Reading a minibinder's interface with a Rhodopseudomonas toxin

The target is a toxin from Rhodopseudomonas, or possibly one domain of it, with this sequence: MANRAQKSPQAERDIAAIWRFVAGDNVKAADRLPDHIEKVFDVLAQSPLLGRSRPELSPELRSFPSGSYVLYYVPLKDGVAVVRVLHGRQDVSAEDFK

The starting design is a helical minibinder of 90 residues: SLFEKVYEEAEKAILEVEDPDNQNFLKQILYSIRDIADTPDKEEAKKYLRILAGLLKEEERIILASPGREKEEEVFKLFFKAIAAFEIEN

Computed backbone of the complex, before any changes:
Amino acid sequence: MANRAQKSPQAERDIAAIWRFVAGDNVKAADRLPDHIEKVFDVLAQSPLLGRSRPELSPELRSFPSGSYVLYYVPLKDGVAVVRVLHGRQDVSAEDFK
Amino acid sequence: SLFEKVYEEAEKAILEVEDPDNQNFLKQILYSIRDIADTPDKEEAKKYLRILAGLLKEEERIILASPGREKEEEVFKLFFKAIAAFEIEN
């Protein structure tokens, strides 16, 4: 209970959009995707410095890849706050994290 | 060092990965390995690399479920070899 992965409203929308995109091809694969991402969030909550530091995008921001997606998060005292989940080949800039 | 040699081998092998999503995933893992290895506290670096190795085993299983992923498999082997080398050398 000490360390948790919290999701921003935008991260929740990102995950839902990914689910809808994948489910168009394979509903079983789409259903497994949130479970896998949540497992990665749990590891990041226990080990927040695992991800790559991304200060050029936003202070304190870190990123970690999961399959075709990249999880963007900030460390908290007791875990992490996941701010976005974006496709790994998507171009990102500091404006995406304002 | 063996870590740096294997790291460079992984970097080169990644450029030969044909699937663009897999190539990008492997590049980002490579960058995480670099950042962790450059951490001044080498005991912390070893700890994080062990955690990373555990995540990589699951990601490898998922990627290799598809046929034709021999280059990806080669890169995963190089990642595990680099992590093991770092453990021995630090």
């Amino acid at each position: 209970m000490a360390n948790r992965a919290q999701k921003s409203p935008q991260a929740e929308r990102d995950i839902a959009a990914i689910w809808r995109f994948v489910a168009g091809d394979n509903v079983k694969a789409a259903d497994r995707l949130p479970d896998h991402i949540e497992k990665v969030f749990d590891v990041l909550a226990q080990s927040p410095l695992l991800g790559r530091s991304r200060p050029e995008l936003s202070p304190e921001l870190r990123s970690f890849p999961s399959g075709s997606y990249v999880l963007y998060y900030v460390p908290l005292k007791d875990g992490v706050a996941v701010v976005r989940v974006l496709h790994g080949r998507q171009d990102v800039s500091a404006e995406d994290f304002k | 060092s063996l870590f740096e040699k294997v790291y460079e081998e992984a970097e080169k092998a990644i450029l030969e990965v044909e699937d663009p999503d897999n190539q990008n995933f492997l590049k980002q893992i490579l960058y995480s390995i670099r950042d962790i290895a450059d951490t001044p506290d080498k005991e912390e670096a070893k700890k994080y690399l062990r955690i990373l190795a555990g995540l990589l085993k699951e990601e490898e299983r998922i990627i290799l479920a598809s046929p034709g992923r021999e280059k990806e498999e080669e890169v995963f082997k190089l990642f595990f070899k680099a992590i093991a080398a770092f453990e021995i050398e630090n």

The site on the target comprises helix residues H36 and V43, strand residues R62, F64, P65, S66, V70 and H87, and loop residues S47, L49 to S53, G67, S68, G88 and R89. All structures and binding changes here are computed, and none is confirmed by measurement. Each round edits the best binder so far, called the incumbent, and edits carry forward only when the variant replaces it.

Problem 1. In binder helix 2, P20 rests on target R89, while D21 touches target S68 and forms a salt bridge with R89. In helix 3, I51 meets target L50. Where does the P20I, D21N, I51L variant stand in predicted binding?

Solution. Far behind the starting design. I20 and L51 keep their partners, but N21 only grazes the target, and binder N24 and Y48 lose contact with target R89 and L50, respectively. Removing the charge opposite R89 is a plausible cause, though that edit is not isolated.

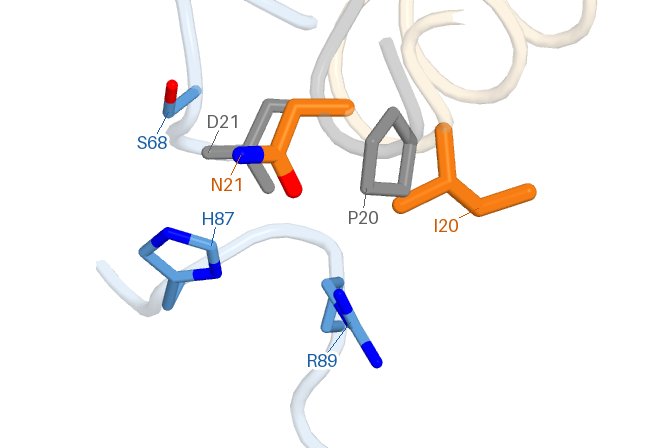
D21N and P20I beside target S68, H87 and R89, with old side chains gray, new ones orange and target residues blue. Throughout, dashed lines are the polar contacts of just the one model drawn; the text counts only contacts that most of the models share.

Problem 2. F25, in binder helix 2, lies across target P65, S66 and G67. Is F25S likely to make the binder stickier?

Solution. No, it is predicted to be less sticky. S25 scarcely reaches target P65 and G67, and binder E59 loses its hydrogen bond to target S66. New hydrogen bonds elsewhere apparently cannot replace the nonpolar cover over this patch.

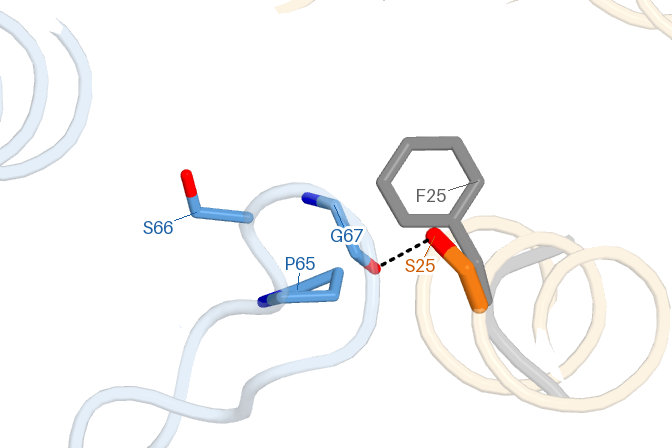
F25S beside target P65, S66 and G67.

Problem 3. Binder P20 and D21 both engage target R89, and I29, further along helix 2, sits against target P65. What is the expected affinity change for P20E, D21T and I29W?

Solution. A large decrease. The variant has no reliably modelled binding position, so contacts cannot explain the result. Losing the salt bridge and crowding target P65 are both possibilities.

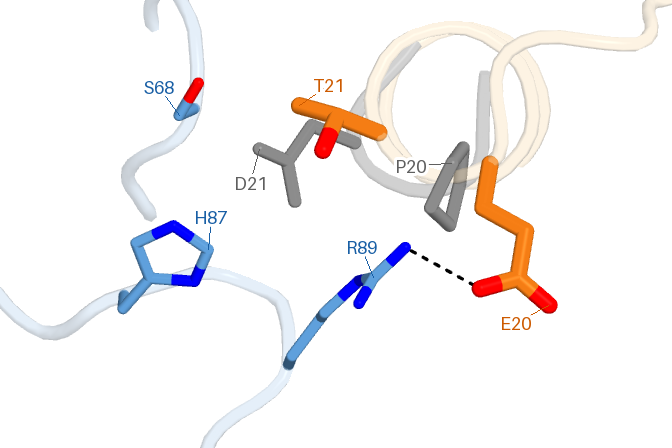
D21T and P20E with target S68, H87 and R89.

Problem 4. Binder Q28, in helix 2, touches target P65. In helix 3, Y48 covers target S47, L49 and L50, and L55 meets target V43 and F64. With Q28Y, Y48M and L55M, is predicted binding tightened or loosened?

Solution. Loosened, by the look of the model. Y28 adds target V70 and M55 adds target V40, while M48 gives up target S47. Extra nonpolar contact seems insufficient here, and no single edit can be blamed.

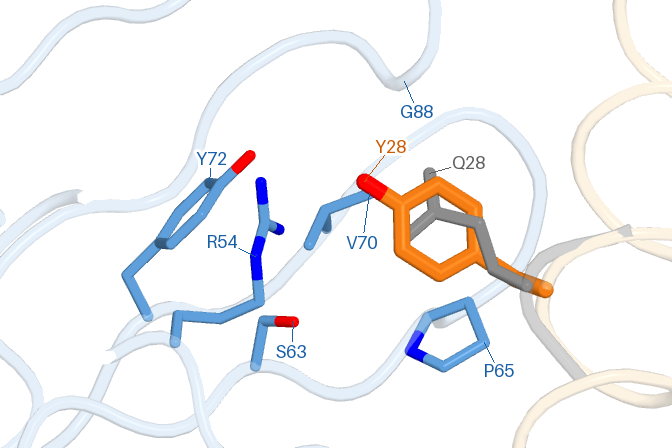
Q28Y among target residues including P65 and V70.

Problem 5. S32, in binder helix 2, only brushes target L50, R52 and F64. Where does S32W place predicted binding relative to the incumbent?

Solution. Far behind. W32 presses against target L50, G51, R52, F64 and P65 and hydrogen-bonds to the L50 backbone. However, binder I29, Y31 and Y48 lose their respective contacts with target P65, R52 and S47. The bulky ring probably makes room at its neighbors' expense.

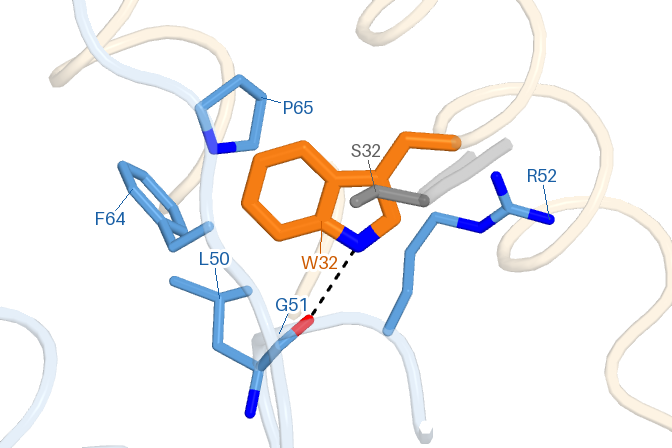
S32W with target L50, G51, R52, F64 and P65.

Problem 6. Binder I29 leans on target P65. Is I29S likely to make the binder stickier?

Solution. Yes, it is predicted to be stickier, and I29S joins the incumbent. S29 hardly touches target P65, but binder D21 gains a hydrogen bond to target H87. A smaller side chain may let helix 2 settle more comfortably against the target.

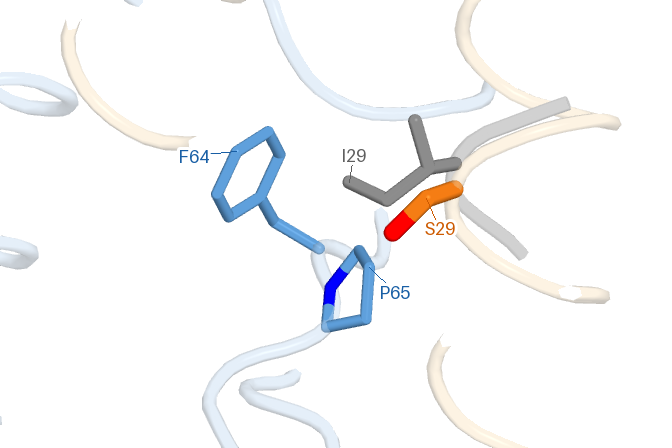
I29S beside target F64 and P65.

Problem 7. In the new incumbent, S32 lightly touches target R52 and P65. What is the expected affinity change for S32Y?

Solution. A large decrease. Y32 contacts target R52, F64 and P65 and hydrogen-bonds to target S63, but binder D21 loses its bond to target H87 and binder I51 leaves target L50. As with tryptophan, a large ring seems to disturb the surrounding fit.

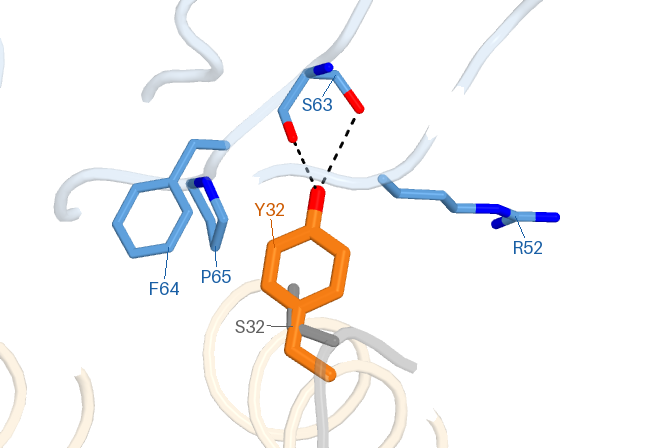
S32Y with target R52, S63, F64 and P65.

Problem 8. In binder helix 2, P20 meets target R89 and Y31 lies against target R52. E44, in helix 3, skims target L49. With P20Y, Y31H and E44A, is modelled binding tightened or loosened?

Solution. Greatly loosened, in the prediction. H31 keeps target R52 and adds a hydrogen bond to it, but Y20 scarcely reaches target R89 and A44 has no stable partner. Weaker packing at R89 may contribute, though the effects cannot be separated.

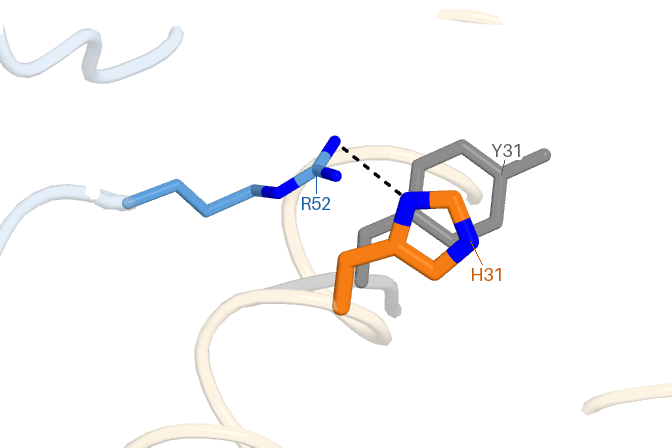
Y31H beside target R52.

Problem 9. Binder S29 grazes target P65, Y48 covers target S47, L49 and L50, and I62, in helix 3, rests on target H36. Where does the S29T, Y48Q, I62K variant stand in predicted binding?

Solution. Behind the incumbent. T29 remains a marginal contact, K62 hydrogen-bonds to target H36, and Q48 only skims the loop that tyrosine covers. Reduced packing around target L50 could explain the decline, as could extra bulk at binder position 29.

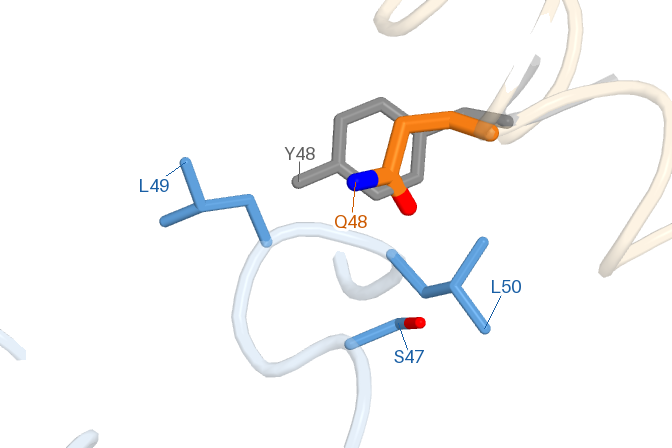
Y48Q with target S47, L49 and L50.

Problem 10. Binder F25 spans target P65 to G67, S32 brushes target R52 and P65, and L55 meets target V43 and F64. Are F25N, S32P and L55A likely to make the binder stickier?

Solution. No, it is predicted to be much less sticky. N25 trades packing for a hydrogen bond to the target G67 backbone, A55 loses target V43, and P32 makes only faint contacts. Lost nonpolar surface and proline's tendency to disrupt helices are both reasonable suspects.

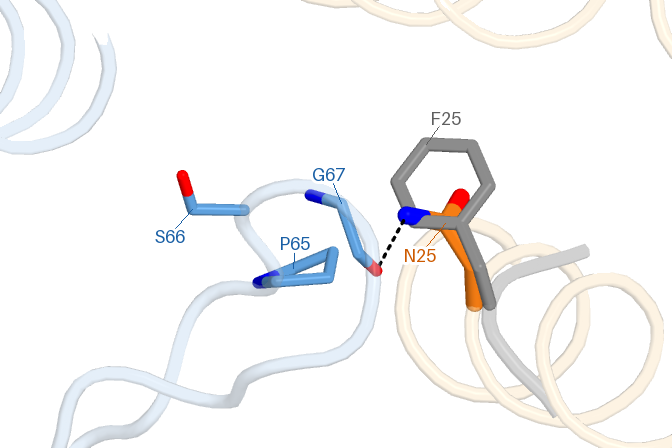
F25N beside target P65, S66 and G67.

Problem 11. Binder L55 sits against target V43 and F64. What is the expected affinity change for L55M alone?

Solution. None to speak of, so the incumbent keeps leucine. M55 retains both partners and adds target V40, suggesting that either nonpolar side chain suits this patch. The decline in round 4 therefore more likely involves Q28Y or Y48M.

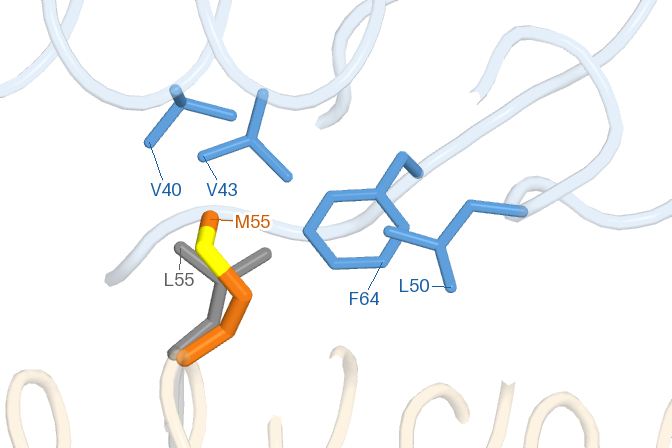
L55M with target V40, V43, L50 and F64.

Problem 12. Binder Q28 hydrogen-bonds to target R52 and touches target P65, while Y48 covers target S47, L49 and L50. E74, in helix 4, has no lasting target contact. With Q28E, Y48N and E74I, is predicted binding tightened or loosened?

Solution. Seemingly neither, and the incumbent stays. E28 forms a salt bridge with target R52, N48 keeps only target L50, and binder I36 also reaches L50. Binder D21 and E59 lose hydrogen bonds to target H87 and S66, respectively. Gains and losses may cancel.

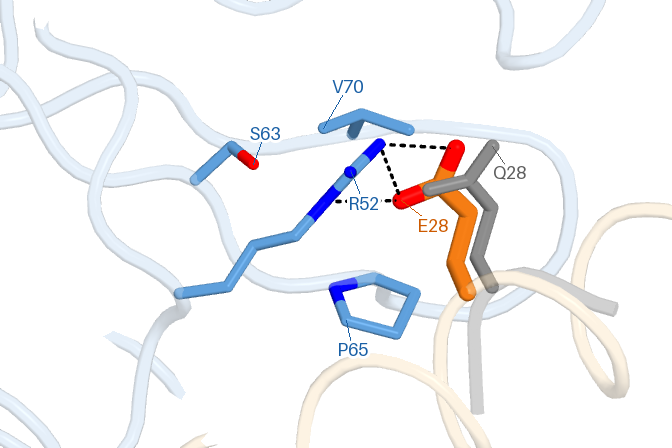
Q28E with target R52, S63, P65 and V70.

Problem 13. Binder D21 engages target S68, H87 and R89, F25 covers target P65 to G67, and L55 meets target V43 and F64. Where do D21S, F25D and L55M leave predicted binding?

Solution. Far behind the incumbent, with no dependable model of the complex to inspect. Since L55M alone changes little, suspicion falls on removing the charge opposite target R89, placing a charge against target P65, or both.

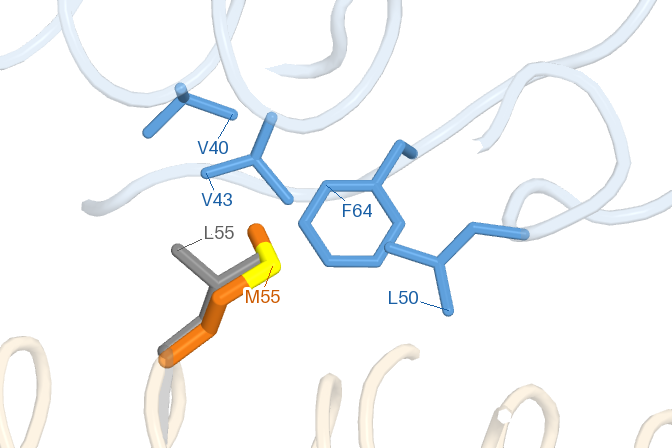
L55M with target V40, V43, L50 and F64, with the variant laid onto the incumbent's pose.

Problem 14. Binder D21 pairs with target R89 and H87, Q28 contacts target R52 and P65, and S29 grazes that same proline. Are D21R, Q28M and S29H likely to make the binder stickier?

Solution. No, it is expected to be far less sticky. R21 touches target H87 and R89 but replaces a salt bridge with like charges. M28 reaches target P65 and V70, and H29 meets target F64 and P65. Charge repulsion and renewed bulk at binder position 29 may both hurt.

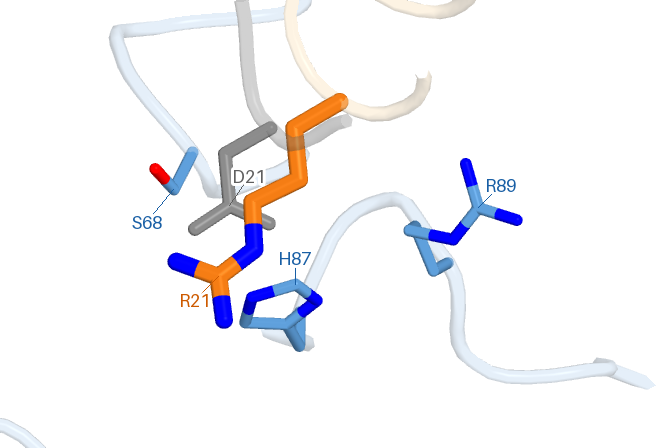
D21R beside target S68, H87 and R89.

Problem 15. Binder Y31 rests on target R52, and Y48 on target S47, L49 and L50. E59, in helix 3, hydrogen-bonds to target H36, S66 and the G67 backbone. What is the expected affinity change for Y31Q, Y48W and E59Q?

Solution. A large decrease. Q31 keeps target R52, W48 keeps target L49 and L50, and Q59 still bonds to target H36 and G67. Binder I51 loses target L50, while binder E58 gains a salt bridge with target K39. These mixed changes do not readily explain so large a drop.

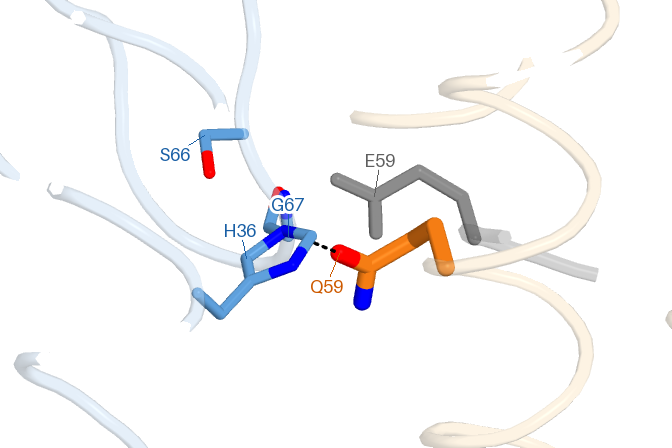
E59Q with target H36, S66 and G67.

Problem 16. Binder D35, in helix 2, forms a salt bridge with target R52. Binder E59 bonds to target H36, S66 and G67, and I62 touches target H36. With D35N, E59F and I62L, is predicted binding tightened or loosened?

Solution. Sharply loosened, according to the model. N35 makes only glancing contacts, F59 lies against target H36, V40 and S66 without hydrogen bonds, and L62 keeps target H36. Losing the polar interactions of either acidic residue could be responsible.

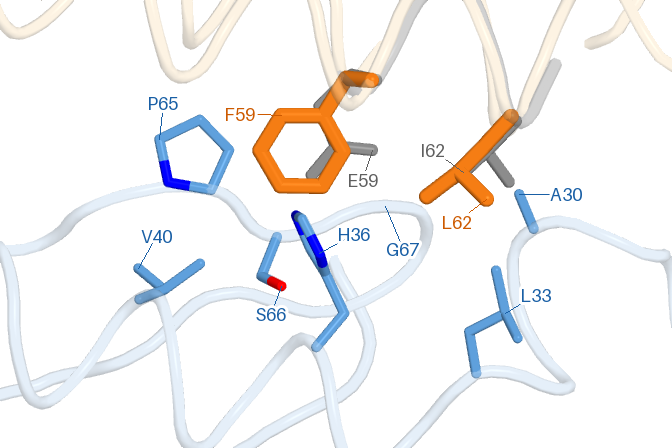
E59F and I62L among target residues including H36, V40, S66 and G67.

Problem 17. Binder F25 spans target P65 to G67, S32 brushes target R52 and P65, and I62 rests on target H36. Where does the F25L, S32T, I62K variant stand in predicted binding?

Solution. Ahead, and all three edits join the incumbent. L25 covers target P65 and G67, T32 reaches target F64, and K62 lies against target H36, although binder E59 loses its bonds to target H36 and S66. Leucine plausibly preserves nonpolar cover while threonine fills a small gap without an aromatic ring's bulk.

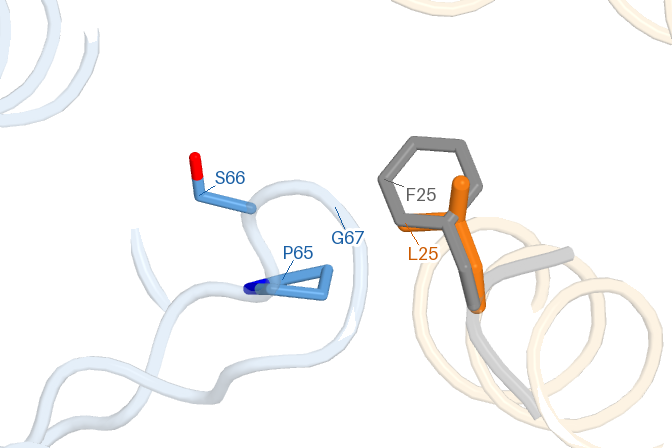
F25L beside target P65, S66 and G67.

Problem 18. Binder K62 now lies against target H36. Is the reversal K62I likely to make the binder stickier?

Solution. No, predicted binding is about unchanged, so lysine stays. I62 also touches target H36, and binder E59 regains its hydrogen bond to that histidine. The previous round's gain thus probably comes from F25L, S32T or the pair.

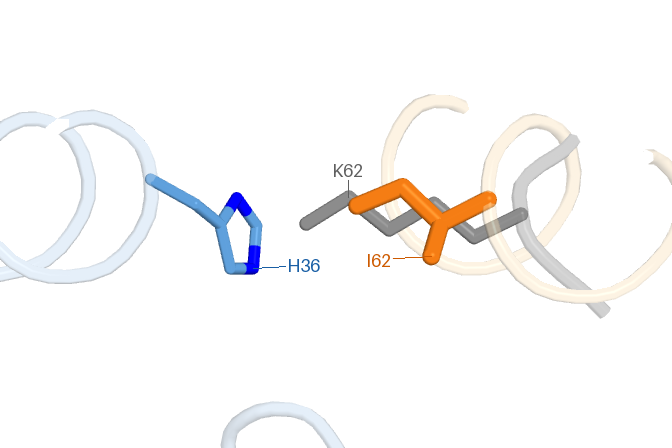
K62I beside target H36.

Problem 19. L2, in binder helix 1, makes no persistent contact with the target. What is the expected affinity change for L2K?

Solution. A large decrease. K2 also stays clear of the target, yet binder P20 and N24 lose packing against the target loop carrying G88 and R89, while binder D21 and L25 gain some there. No direct contact explains this. The leucine may support the binder's own fold.

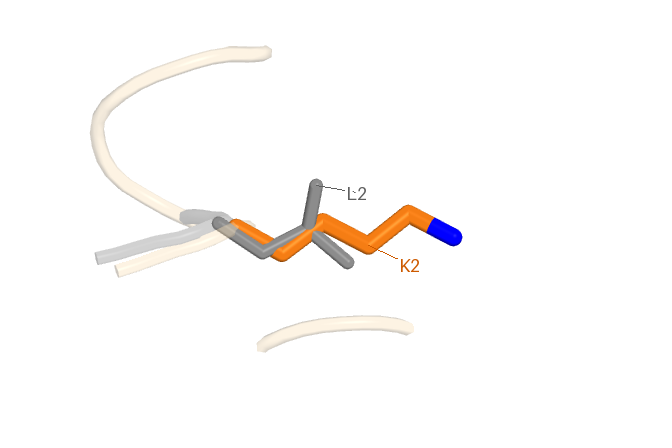
L2K, with no target residue close enough to be drawn.

The best design overall is the incumbent from round 17, carrying F25L, I29S, S32T and I62K: SLFEKVYEEAEKAILEVEDPDNQNLLKQSLYTIRDIADTPDKEEAKKYLRILAGLLKEEERKILASPGREKEEEVFKLFFKAIAAFEIEN

It ranks far above the start in predicted binding, and its interface is modelled with confidence.

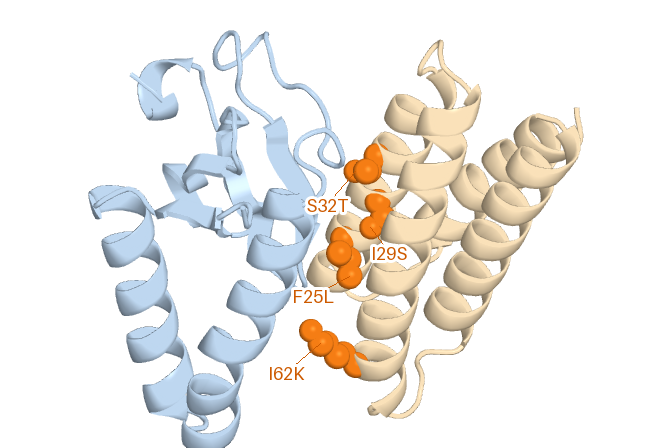
The whole final complex, with the target pale blue, the binder pale orange and side chains that differ from the start as orange spheres.

The predictions favor a binder that meets this target with helices 2 and 3. At one end of helix 2, they favor an acidic D21 opposite target R89, supported by P20 and by N24, which bonds to the target G88 backbone. Every variant replacing D21 fares much worse, though always alongside other edits. Around target F64, P65 and G67, the preference is for nonpolar leucine or phenylalanine at binder position 25, a small serine at 29, and compact threonine or serine at 32. Binder Q28 adds contact with target P65, while Y31 and D35 meet target R52.

On helix 3, the favored designs keep nonpolar I51, L52 and L55 against target L50, F64 and V43, with methionine tolerated at 55. They also retain E59, which bonds to the target G67 backbone. Binder position 62 accepts isoleucine or lysine against target H36. Y48 covers target S47 and L49, although asparagine is tolerated there in one combination.

The predictions argue against large rings at binder position 32, serine at 25 and lysine at 2. Less certainly, because those edits come in groups, they disfavor other polar residues at 25, bulk at 29 and loss of the acid at 21 or 59. A side chain that preserves its neighbors' fit often does better in these models than one that makes more contacts of its own.